User: A histidine sits between a proline and a cysteine in a loop of my target, a CPXCG motif-containing cysteine-rich protein from Alteromonadaceae. How does this antibody Fv meet that site?

Target: MNATLEQEYLCPHCSHINAIELDTHREMYREKYTTCDKCGSHLEVVPADGIGEKINLIVSLASSDIALR

Starting Fv: VH: QVQLQQWGAGLLKPSETLSLTCAVYGGSSTRYSESWIRQPPGKGLEWIGEIFKNGHIMYNPSLKSRVTMSVDTSKNQFSLKVSSVTAADTAVYFCAREETGPEYSDVWGKGTTVTVSS VL: QSVLTQPPSASGTPGQRVSISCSGSSSNIGRNFVWWYQQLPGTAPKLLIFQNNKRPSGVPDRFSGSKSGTSASLAISGLRSEDEADYYCAAWDKSLSGSVFGTGTKVTVL

Predicted complex (target, then binder):
């Protein structure tokens, strides 16, 4: 089984740097749910192809946290 | 331009509860957090805790058993309580508000001097 | 309990460059953004630098920040008498799940 990669992203609510481990073999274009380490926002993270070989993470608020915006 | 005004009782006896309030004027962002920070006389800054717009709260782990932060959105105010105070809680207490967009800002109140008598 | 260590003092003459170090660890500066604050005597801290090296509106470009590994640095170029103040770094610490401030540096203008 292949090793996972750690990818960094900014929380869309508080701009805190978060990291997520991805199995790029299995998880591309599939939503993952996590929380921001700092503000606790529930996040949806979707890995996608970036420019070249890079991975682009599409990050959005995933739950009732939208009502607090 | 965000402006903060803070108030609360400045002289306490040991075992009492410290209660401070901070009012927010001119906030414009939908992405913000509000914090309390303290500074003992002649010493550095210590983060107490932070409450985010979404209602999540983070406390300094060394203080969390005695600290409560809260928000009154109808008045645009946020508050700090520190229970069971001792002389070690003597400090200037600052409130602060960070806005992360569309224009970044980080504004602090002028501070409230709190003295815990012996 | 300071997790971020700064020199207690630094000094320079007007026009010189002064640098202030901030030593942390992989749980704070190594993973997270650094803030720098200026505290003039008798006043509240004021933000000088956010997200390692960005200046908020109104902060002169003679203030600059940088980060390398687990350390950060604030540089003040063209030192002026009004820069005489205490300076603090700050960062989130993942192990503590909280923000930490540096020990503070008093800058004196000679």
């Amino acid at each position: 089984m292949n090793a996972t990669l750690e990818q960094e992203y900014l929380c869309p609510h508080c701009s805190h740097i978060n990291a997520i481990e991805l199995d790029t073999h299995r998880e591309m274009y599939r939503e993952k749910y996590t929380t921001c380490d700092k503000c606790g926002s529930h996040l949806e993270v979707v890995p996608a192809d970036g420019i070249g070989e890079k991975i682009n993470l599409i990050v959005s608020l995933a739950s009732s946290d939208i009502a607090l915006r | 331009q965000v402006q903060l005004q803070q108030w609360g009782a400045g002289l306490l006896k040991p075992s009492e509860t410290l209660s401070l309030t901070c009012a927010v004027y001119g906030g414009s962002s939908t992405r913000y957090s509000e914090s309390w920070i303290r500074q003992p006389p002649g010493k550095g800054l210590e983060w107490i805790g932070e409450i985010f717009k979404n209602g999540h709260i983070m406390y300094n782990p060394s203080l969390k058993s005695r600290v409560t932060m809260s928000v009154d959105t109808s008045k645009n105010q946020f508050s700090l309580k520190v229970s069971s105070v001792t002389a070690a809680d003597t400090a200037v207490y600052f409130c602060a508000r960070e806005e992360t967009g569309p224009e970044y800002s980080d504004v602090w109140g002028k501070g409230t001097t709190v003295t815990v008598s012996s | 309990q300071s997790v971020l260590t700064q020199p207690p003092s630094a000094s320079g003459t007007p026009g010189q460059r002064v640098s202030i170090s901030c030593s942390g660890s992989s749980s704070n500066i190594g993973r997270n953004f650094v803030w720098w604050y200026q505290q003039l005597p008798g006043t509240a801290p004021k933000l000088l630098i956010f997200q390692n090296n960005k200046r908020p509106s109104g902060v002169p470009d003679r203030f600059s920040g940088s980060k390398s590994g687990t350390s950060a640095s604030l540089a003040i170029s063209g030192l002026r008498s009004e820069d005489e103040a205490d300076y603090y770094c700050a960062a989130w610490d993942k192990s503590l799940s909280g923000s930490v401030f540096g020990t503070g540096t008093k800058v004196t203008v000679l």

Reply: All structures and outcomes here come from prediction, with no measured affinity behind them. Numbering runs sequentially along each chain, and antibody residues are marked VH or VL.

That histidine is target His13. VH Arg31 lies against it, and VH Thr100 hydrogen-bonds to its backbone. CDR-H2 covers a second target loop around Lys38 and Cys39, while VL reaches Asp37, Lys38 and the strand residues Leu10, His16 and Ile17.

User: What does VL Phe33Arg do?

Reply: It is predicted to be damaging relative to the start, our current parent. In CDR-L1, the phenylalanine rests on target Leu10 and Ile17. Arginine yields no reliable pose, plausibly because its charge suits those hydrophobic side chains poorly.

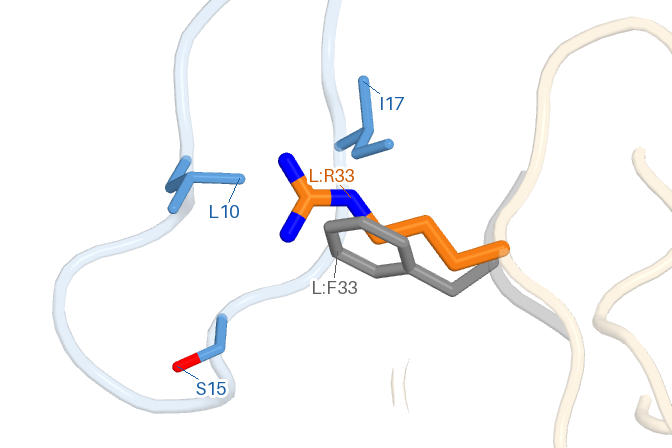
VL Phe33Arg is overlaid on the parent's pose, with the old side chain gray, the new one orange and target Leu10, Ser15 and Ile17 blue. Here and below, any dashes link polar atoms that lie close in one sampled model; the text follows the consensus of the predictions, so the two can differ.

User: And VH Arg31Gln with VH Phe52Trp?

Reply: The pair is predicted to be tolerated, ranking about level, so the parent stays. In CDR-H1, glutamine keeps touching target His13 and hydrogen-bonds to it, replacing arginine's bond to the Pro12 backbone. In CDR-H2, tryptophan retains phenylalanine's packing against target Lys38 and Cys39, reaches Cys14 and bonds to the Lys38 backbone. The added contacts bring no net gain.

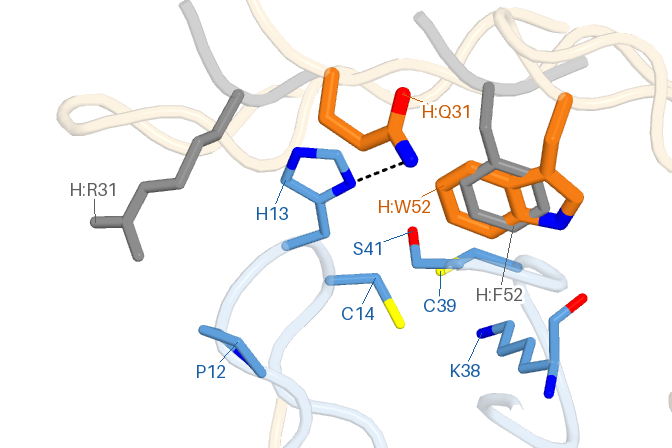
VH Phe52Trp and VH Arg31Gln appear with target Pro12, His13, Cys14, Lys38 and Cys39.

User: How about VH Gly55Glu plus VL Lys94Val?

Reply: This step underperforms badly in silico. The CDR-H2 glycine has no lasting target contact, whereas the CDR-L3 lysine forms a salt bridge with target Asp37. The variant cannot be placed with confidence. Losing that charge pair is a possible cause, but so is replacing a flexible glycine.

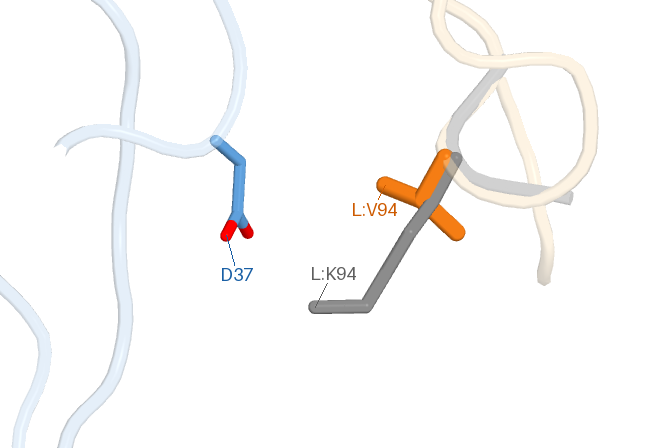
VL Lys94Val is laid onto the parent's pose beside target Asp37.

User: What follows from VH Arg31Glu and VL Trp92Tyr?

Reply: Together they are predicted to be damaging. The parent's arginine engages target Pro12 and His13, and its CDR-L3 tryptophan lies against target His16 and Lys38. The new pose is uncertain, and either the charge reversal or the smaller ring could be responsible.

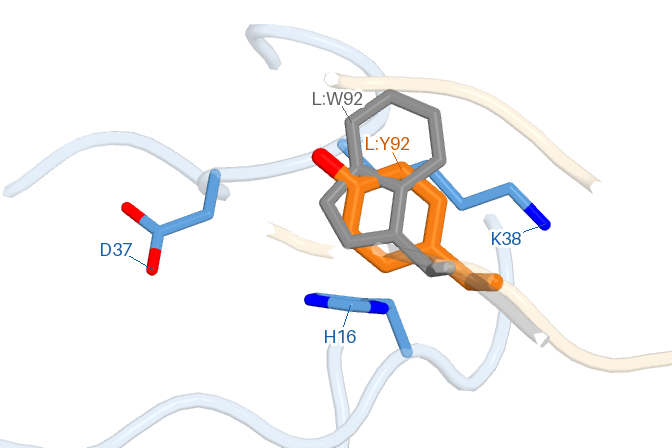
VL Trp92Tyr is shown with target His16, Asp37 and Lys38.

User: What about VL Phe33Ile?

Reply: It underperforms the parent by a wide margin in silico, and no dependable pose emerges. Isoleucine is hydrophobic too, but its short, branched shape may not span target Leu10 and Ile17 as the ring does.

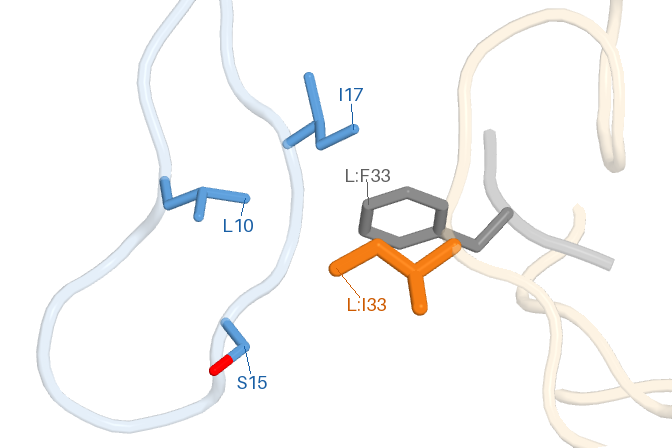
VL Phe33Ile appears beside target Leu10, Ser15 and Ile17.

User: And VL Phe33Gln?

Reply: This mutation is predicted to be severely damaging. Its contacts are unresolved, but a flexible polar amide is presumably a poor substitute for a flat hydrophobic face against target Leu10 and Ile17.

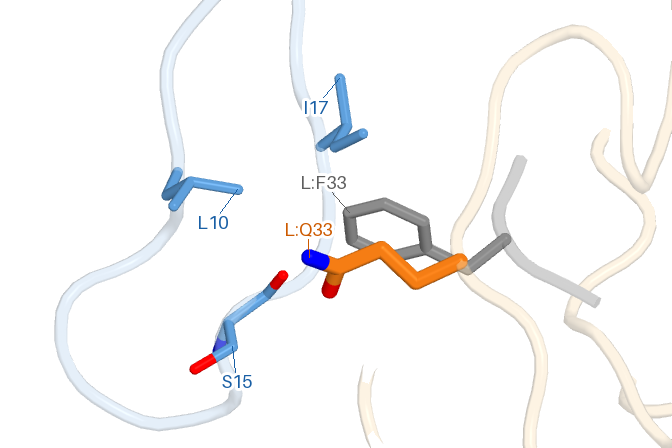
VL Phe33Gln is drawn with target Leu10, Ser15 and Ile17.

User: How do VH Thr30Asp and VH Asn54Leu fare?

Reply: They are predicted to be tolerated, with no clear change, and are not carried forward. VH position 30, in CDR-H1, only grazes target His13 with either side chain. In CDR-H2, leucine trades asparagine's hydrogen bond to the target Cys39 backbone for packing against His13 and Ser41, perhaps an even exchange.

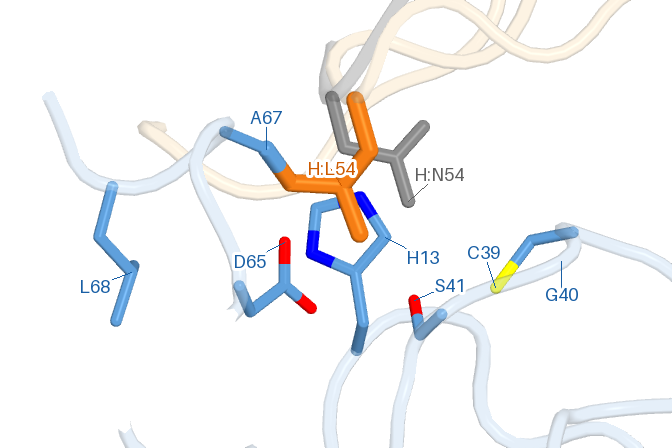
VH Asn54Leu is shown among target residues including His13, Cys39, Gly40 and Ser41.

User: What happens with VL Arg31Phe?

Reply: In silico, it underperforms heavily. This CDR-L1 arginine merely brushes target Ile17, and the variant has no trustworthy pose, so the contacts don't explain the drop. Nearby target Glu6 and Glu8 may favor a positive charge.

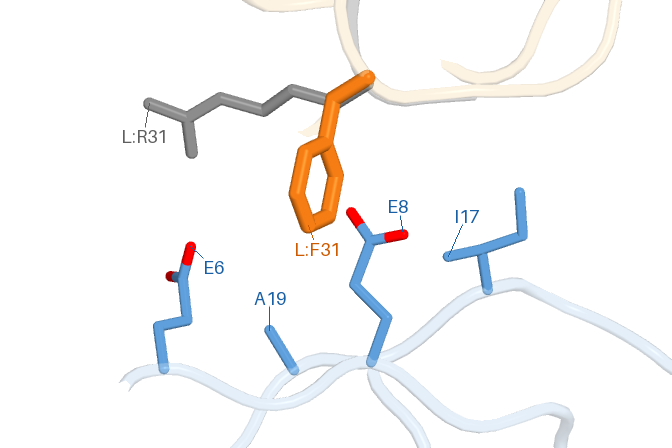
VL Arg31Phe is overlaid on the parent's pose near target Glu6, Glu8 and Ile17.

User: And VH Lys53Asp?

Reply: It is predicted to be advantageous, and the variant becomes the parent. The CDR-H2 lysine makes no consistent target contact, while aspartate hydrogen-bonds to target His13. A short carboxylate can accept a bond from the histidine ring, which may explain the gain. VH Arg31 also shifts its backbone partner from target Pro12 to His13.

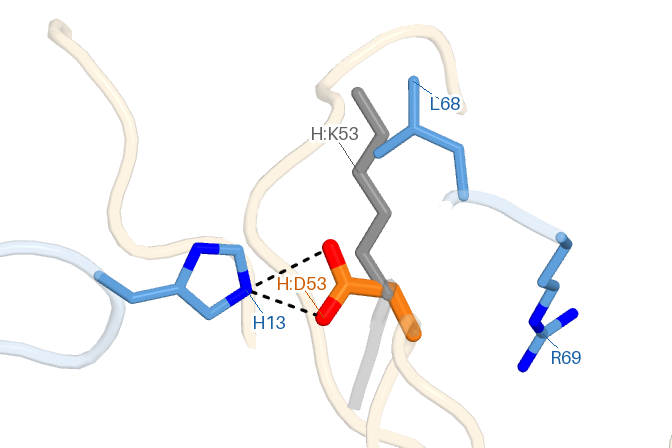
VH Lys53Asp appears with target His13, Leu68 and Arg69.

User: What about VH Arg31Asn with VH Thr100Leu?

Reply: This pair outperforms the parent in silico, and both mutations carry forward. Arginine and threonine each give up a hydrogen bond to the target His13 backbone. Asparagine only skims His13, while leucine, in CDR-H3, settles against target Cys14. Nonpolar packing on the cysteine may outweigh the lost bonds, though neither mutation is tested alone.

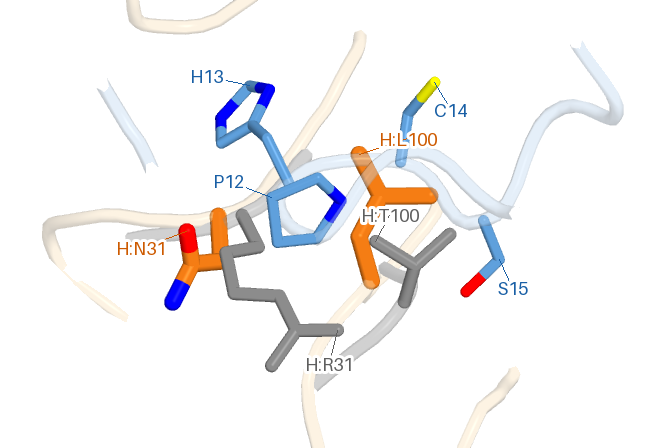
VH Thr100Leu and VH Arg31Asn are drawn with target Pro12, His13, Cys14 and Ser15.

User: How does VH Glu50Tyr plus VH His56Gln compare?

Reply: The combination is predicted to be damaging, so the parent stands. Both positions lie in CDR-H2. Tyrosine leans on target Lys38, which glutamate hardly reaches, and glutamine keeps histidine's contact with target Cys39 but loses Gly40. The cost could come from that loss or from removing a negative charge near the lysine.

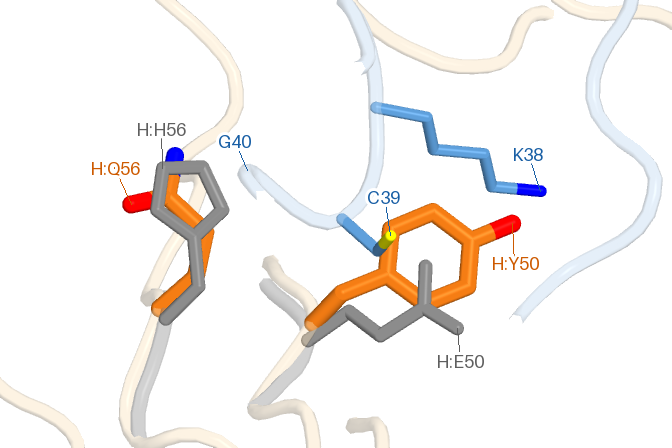
VH His56Gln and VH Glu50Tyr appear beside target Lys38, Cys39 and Gly40.

User: And VH Phe52Leu with VL Trp92Phe?

Reply: They underperform sharply in silico. In the parent both rings meet target Lys38, with the phenylalanine also covering Cys39 and the tryptophan His16. The variant has no reliable placement, possibly because shrinking both side chains loosens the packing around that lysine.

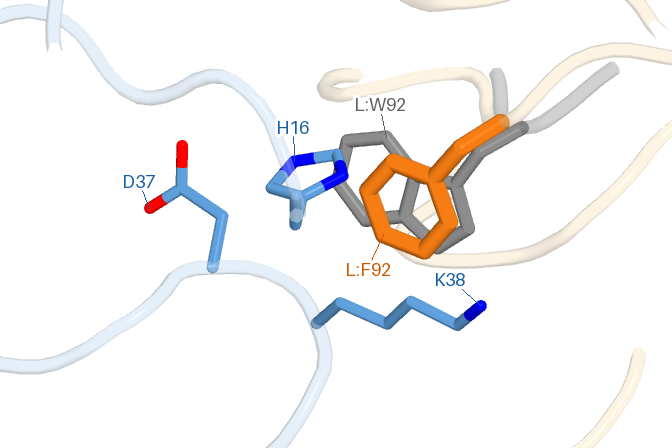
VL Trp92Phe is shown with target His16, Asp37 and Lys38.

User: What does VL Phe33Ile do in the current parent?

Reply: It is again predicted to be damaging, though less severely. Isoleucine keeps the contact with target Ile17 but misses Leu10, supporting the idea that the ring's reach matters. VL Asn32 gains packing on target His16 and hydrogen bonds to His16 and the Ile17 backbone, while VL Arg31 loses a salt bridge that this parent makes with target Glu8.

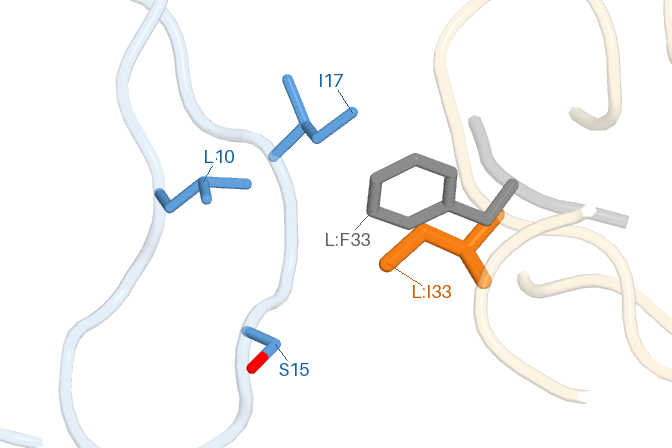
VL Phe33Ile is drawn beside target Leu10, Ser15 and Ile17.

User: What about VH Asn31Ile and VH Asp53Asn?

Reply: This step greatly underperforms in silico. Isoleucine sits more fully against target His13, but VH position 53 drops its hydrogen bond to His13 for a backbone-to-backbone bond with target Arg69. VH Glu34 forms a salt bridge with that terminal arginine, VH Val71 contacts it, and VH Asn54 meets His13. VL Arg31 loses its bridge to target Glu8. Removing the aspartate may be the main cost, but the pair doesn't isolate it.

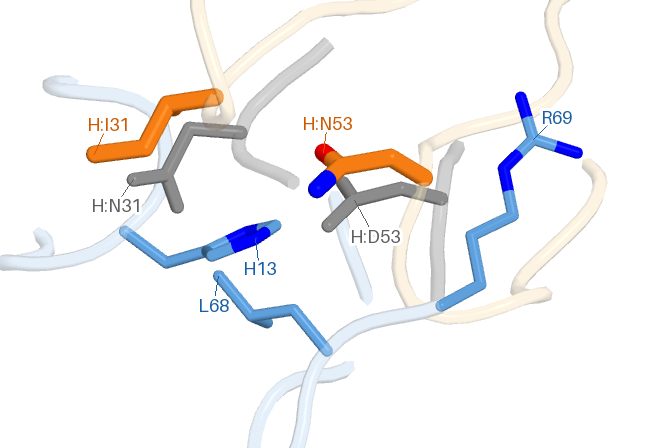
VH Asp53Asn and VH Asn31Ile appear with target His13, Leu68 and Arg69.

User: How do VH Asn31Arg and VH Met58Asn fare?

Reply: They are predicted to be advantageous, giving a new parent. Where asparagine scarcely touches target His13, the restored arginine lies against it and hydrogen-bonds to the Pro12 and His13 backbones. In CDR-H2, methionine's glancing contact with target Asp37 and Lys38 gives way to asparagine's bond to the Lys38 backbone. Either new hydrogen-bond donor could contribute, and the gain comes despite VL Arg31 losing its bridge to target Glu8.

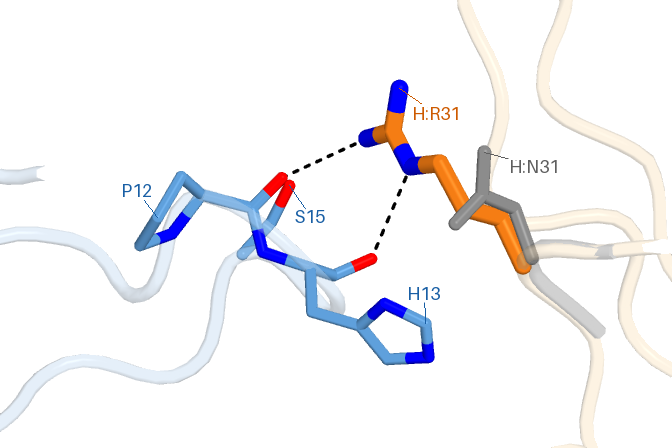
VH Asn31Arg is shown beside target Pro12, His13 and Ser15.

User: And VH Phe52Tyr with VH His56Asp?

Reply: These mutations are predicted to be highly damaging. The parent's phenylalanine covers target Lys38 and Cys39, while its histidine bonds to the Lys38 backbone and rests on Cys39 and Gly40. No convincing pose remains. The added hydroxyl might crowd the loop, or aspartate might repel its backbone carbonyls.

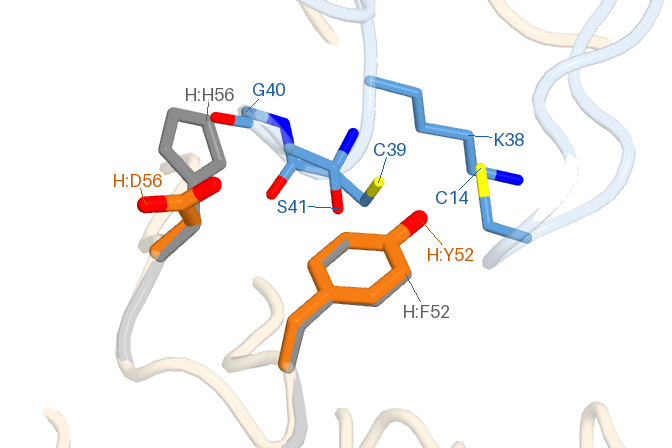
VH Phe52Tyr and VH His56Asp are overlaid on the parent's pose near target Cys14, Lys38, Cys39 and Gly40.

User: What about VH Phe52Pro with VH His56Ala?

Reply: The variant underperforms drastically in silico, and its pose is uncertain. Both aromatic rings that cover target Lys38 through Gly40 are gone, which probably removes packing, and proline may also distort CDR-H2.

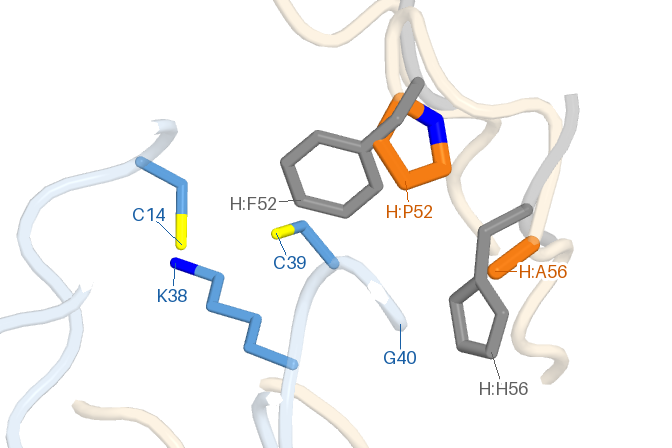
VH Phe52Pro and VH His56Ala are laid onto the parent's pose beside target Cys14, Lys38, Cys39 and Gly40.

User: Which design ranks highest overall?

Reply: The one carrying VH Lys53Asp, Met58Asn and Thr100Leu, with VH Arg31 as at the start. It far outperforms the starting Fv in silico, and its interface is predicted with confidence.

Its sequence: VH: QVQLQQWGAGLLKPSETLSLTCAVYGGSSTRYSESWIRQPPGKGLEWIGEIFDNGHINYNPSLKSRVTMSVDTSKNQFSLKVSSVTAADTAVYFCAREELGPEYSDVWGKGTTVTVSS VL: QSVLTQPPSASGTPGQRVSISCSGSSSNIGRNFVWWYQQLPGTAPKLLIFQNNKRPSGVPDRFSGSKSGTSASLAISGLRSEDEADYYCAAWDKSLSGSVFGTGTKVTVL

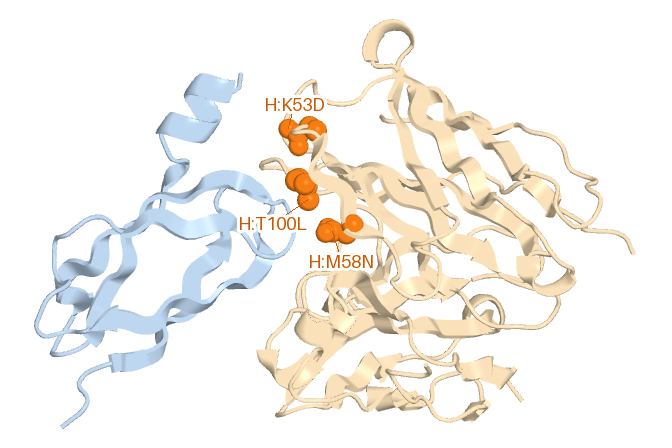
The whole final complex shows the target in pale blue, the Fv in pale orange and the side chains that differ from the start as orange spheres.

User: So what does this target want from a binder?

Reply: Around target His13, the predictions favor an acceptor for the ring, VH Asp53, the only gain isolated by a single mutation. The best design adds a donor to the loop's backbone, VH Arg31, and nonpolar VH Leu100 against target Cys14, though VH position 31 accepts some variation.

At target Lys38 through Gly40, they favor aromatic packing from VH Phe52, VH His56 and VL Trp92, with hydrogen bonds to the backbone from VH Asn54, His56 and Asn58. VL Phe33 supplies a ring across target Leu10 and Ile17, and positive VL Arg31 and Lys94 pair with target Glu6 and Asp37, respectively.

They disfavor arginine, glutamine or isoleucine at VL position 33 and phenylalanine at VL position 31. Paired mutations also caution against shrinking the aromatic residues around target Lys38, or neutralizing VH Asp53 or VL Lys94. Extra contacts alone do not ensure stronger predicted binding.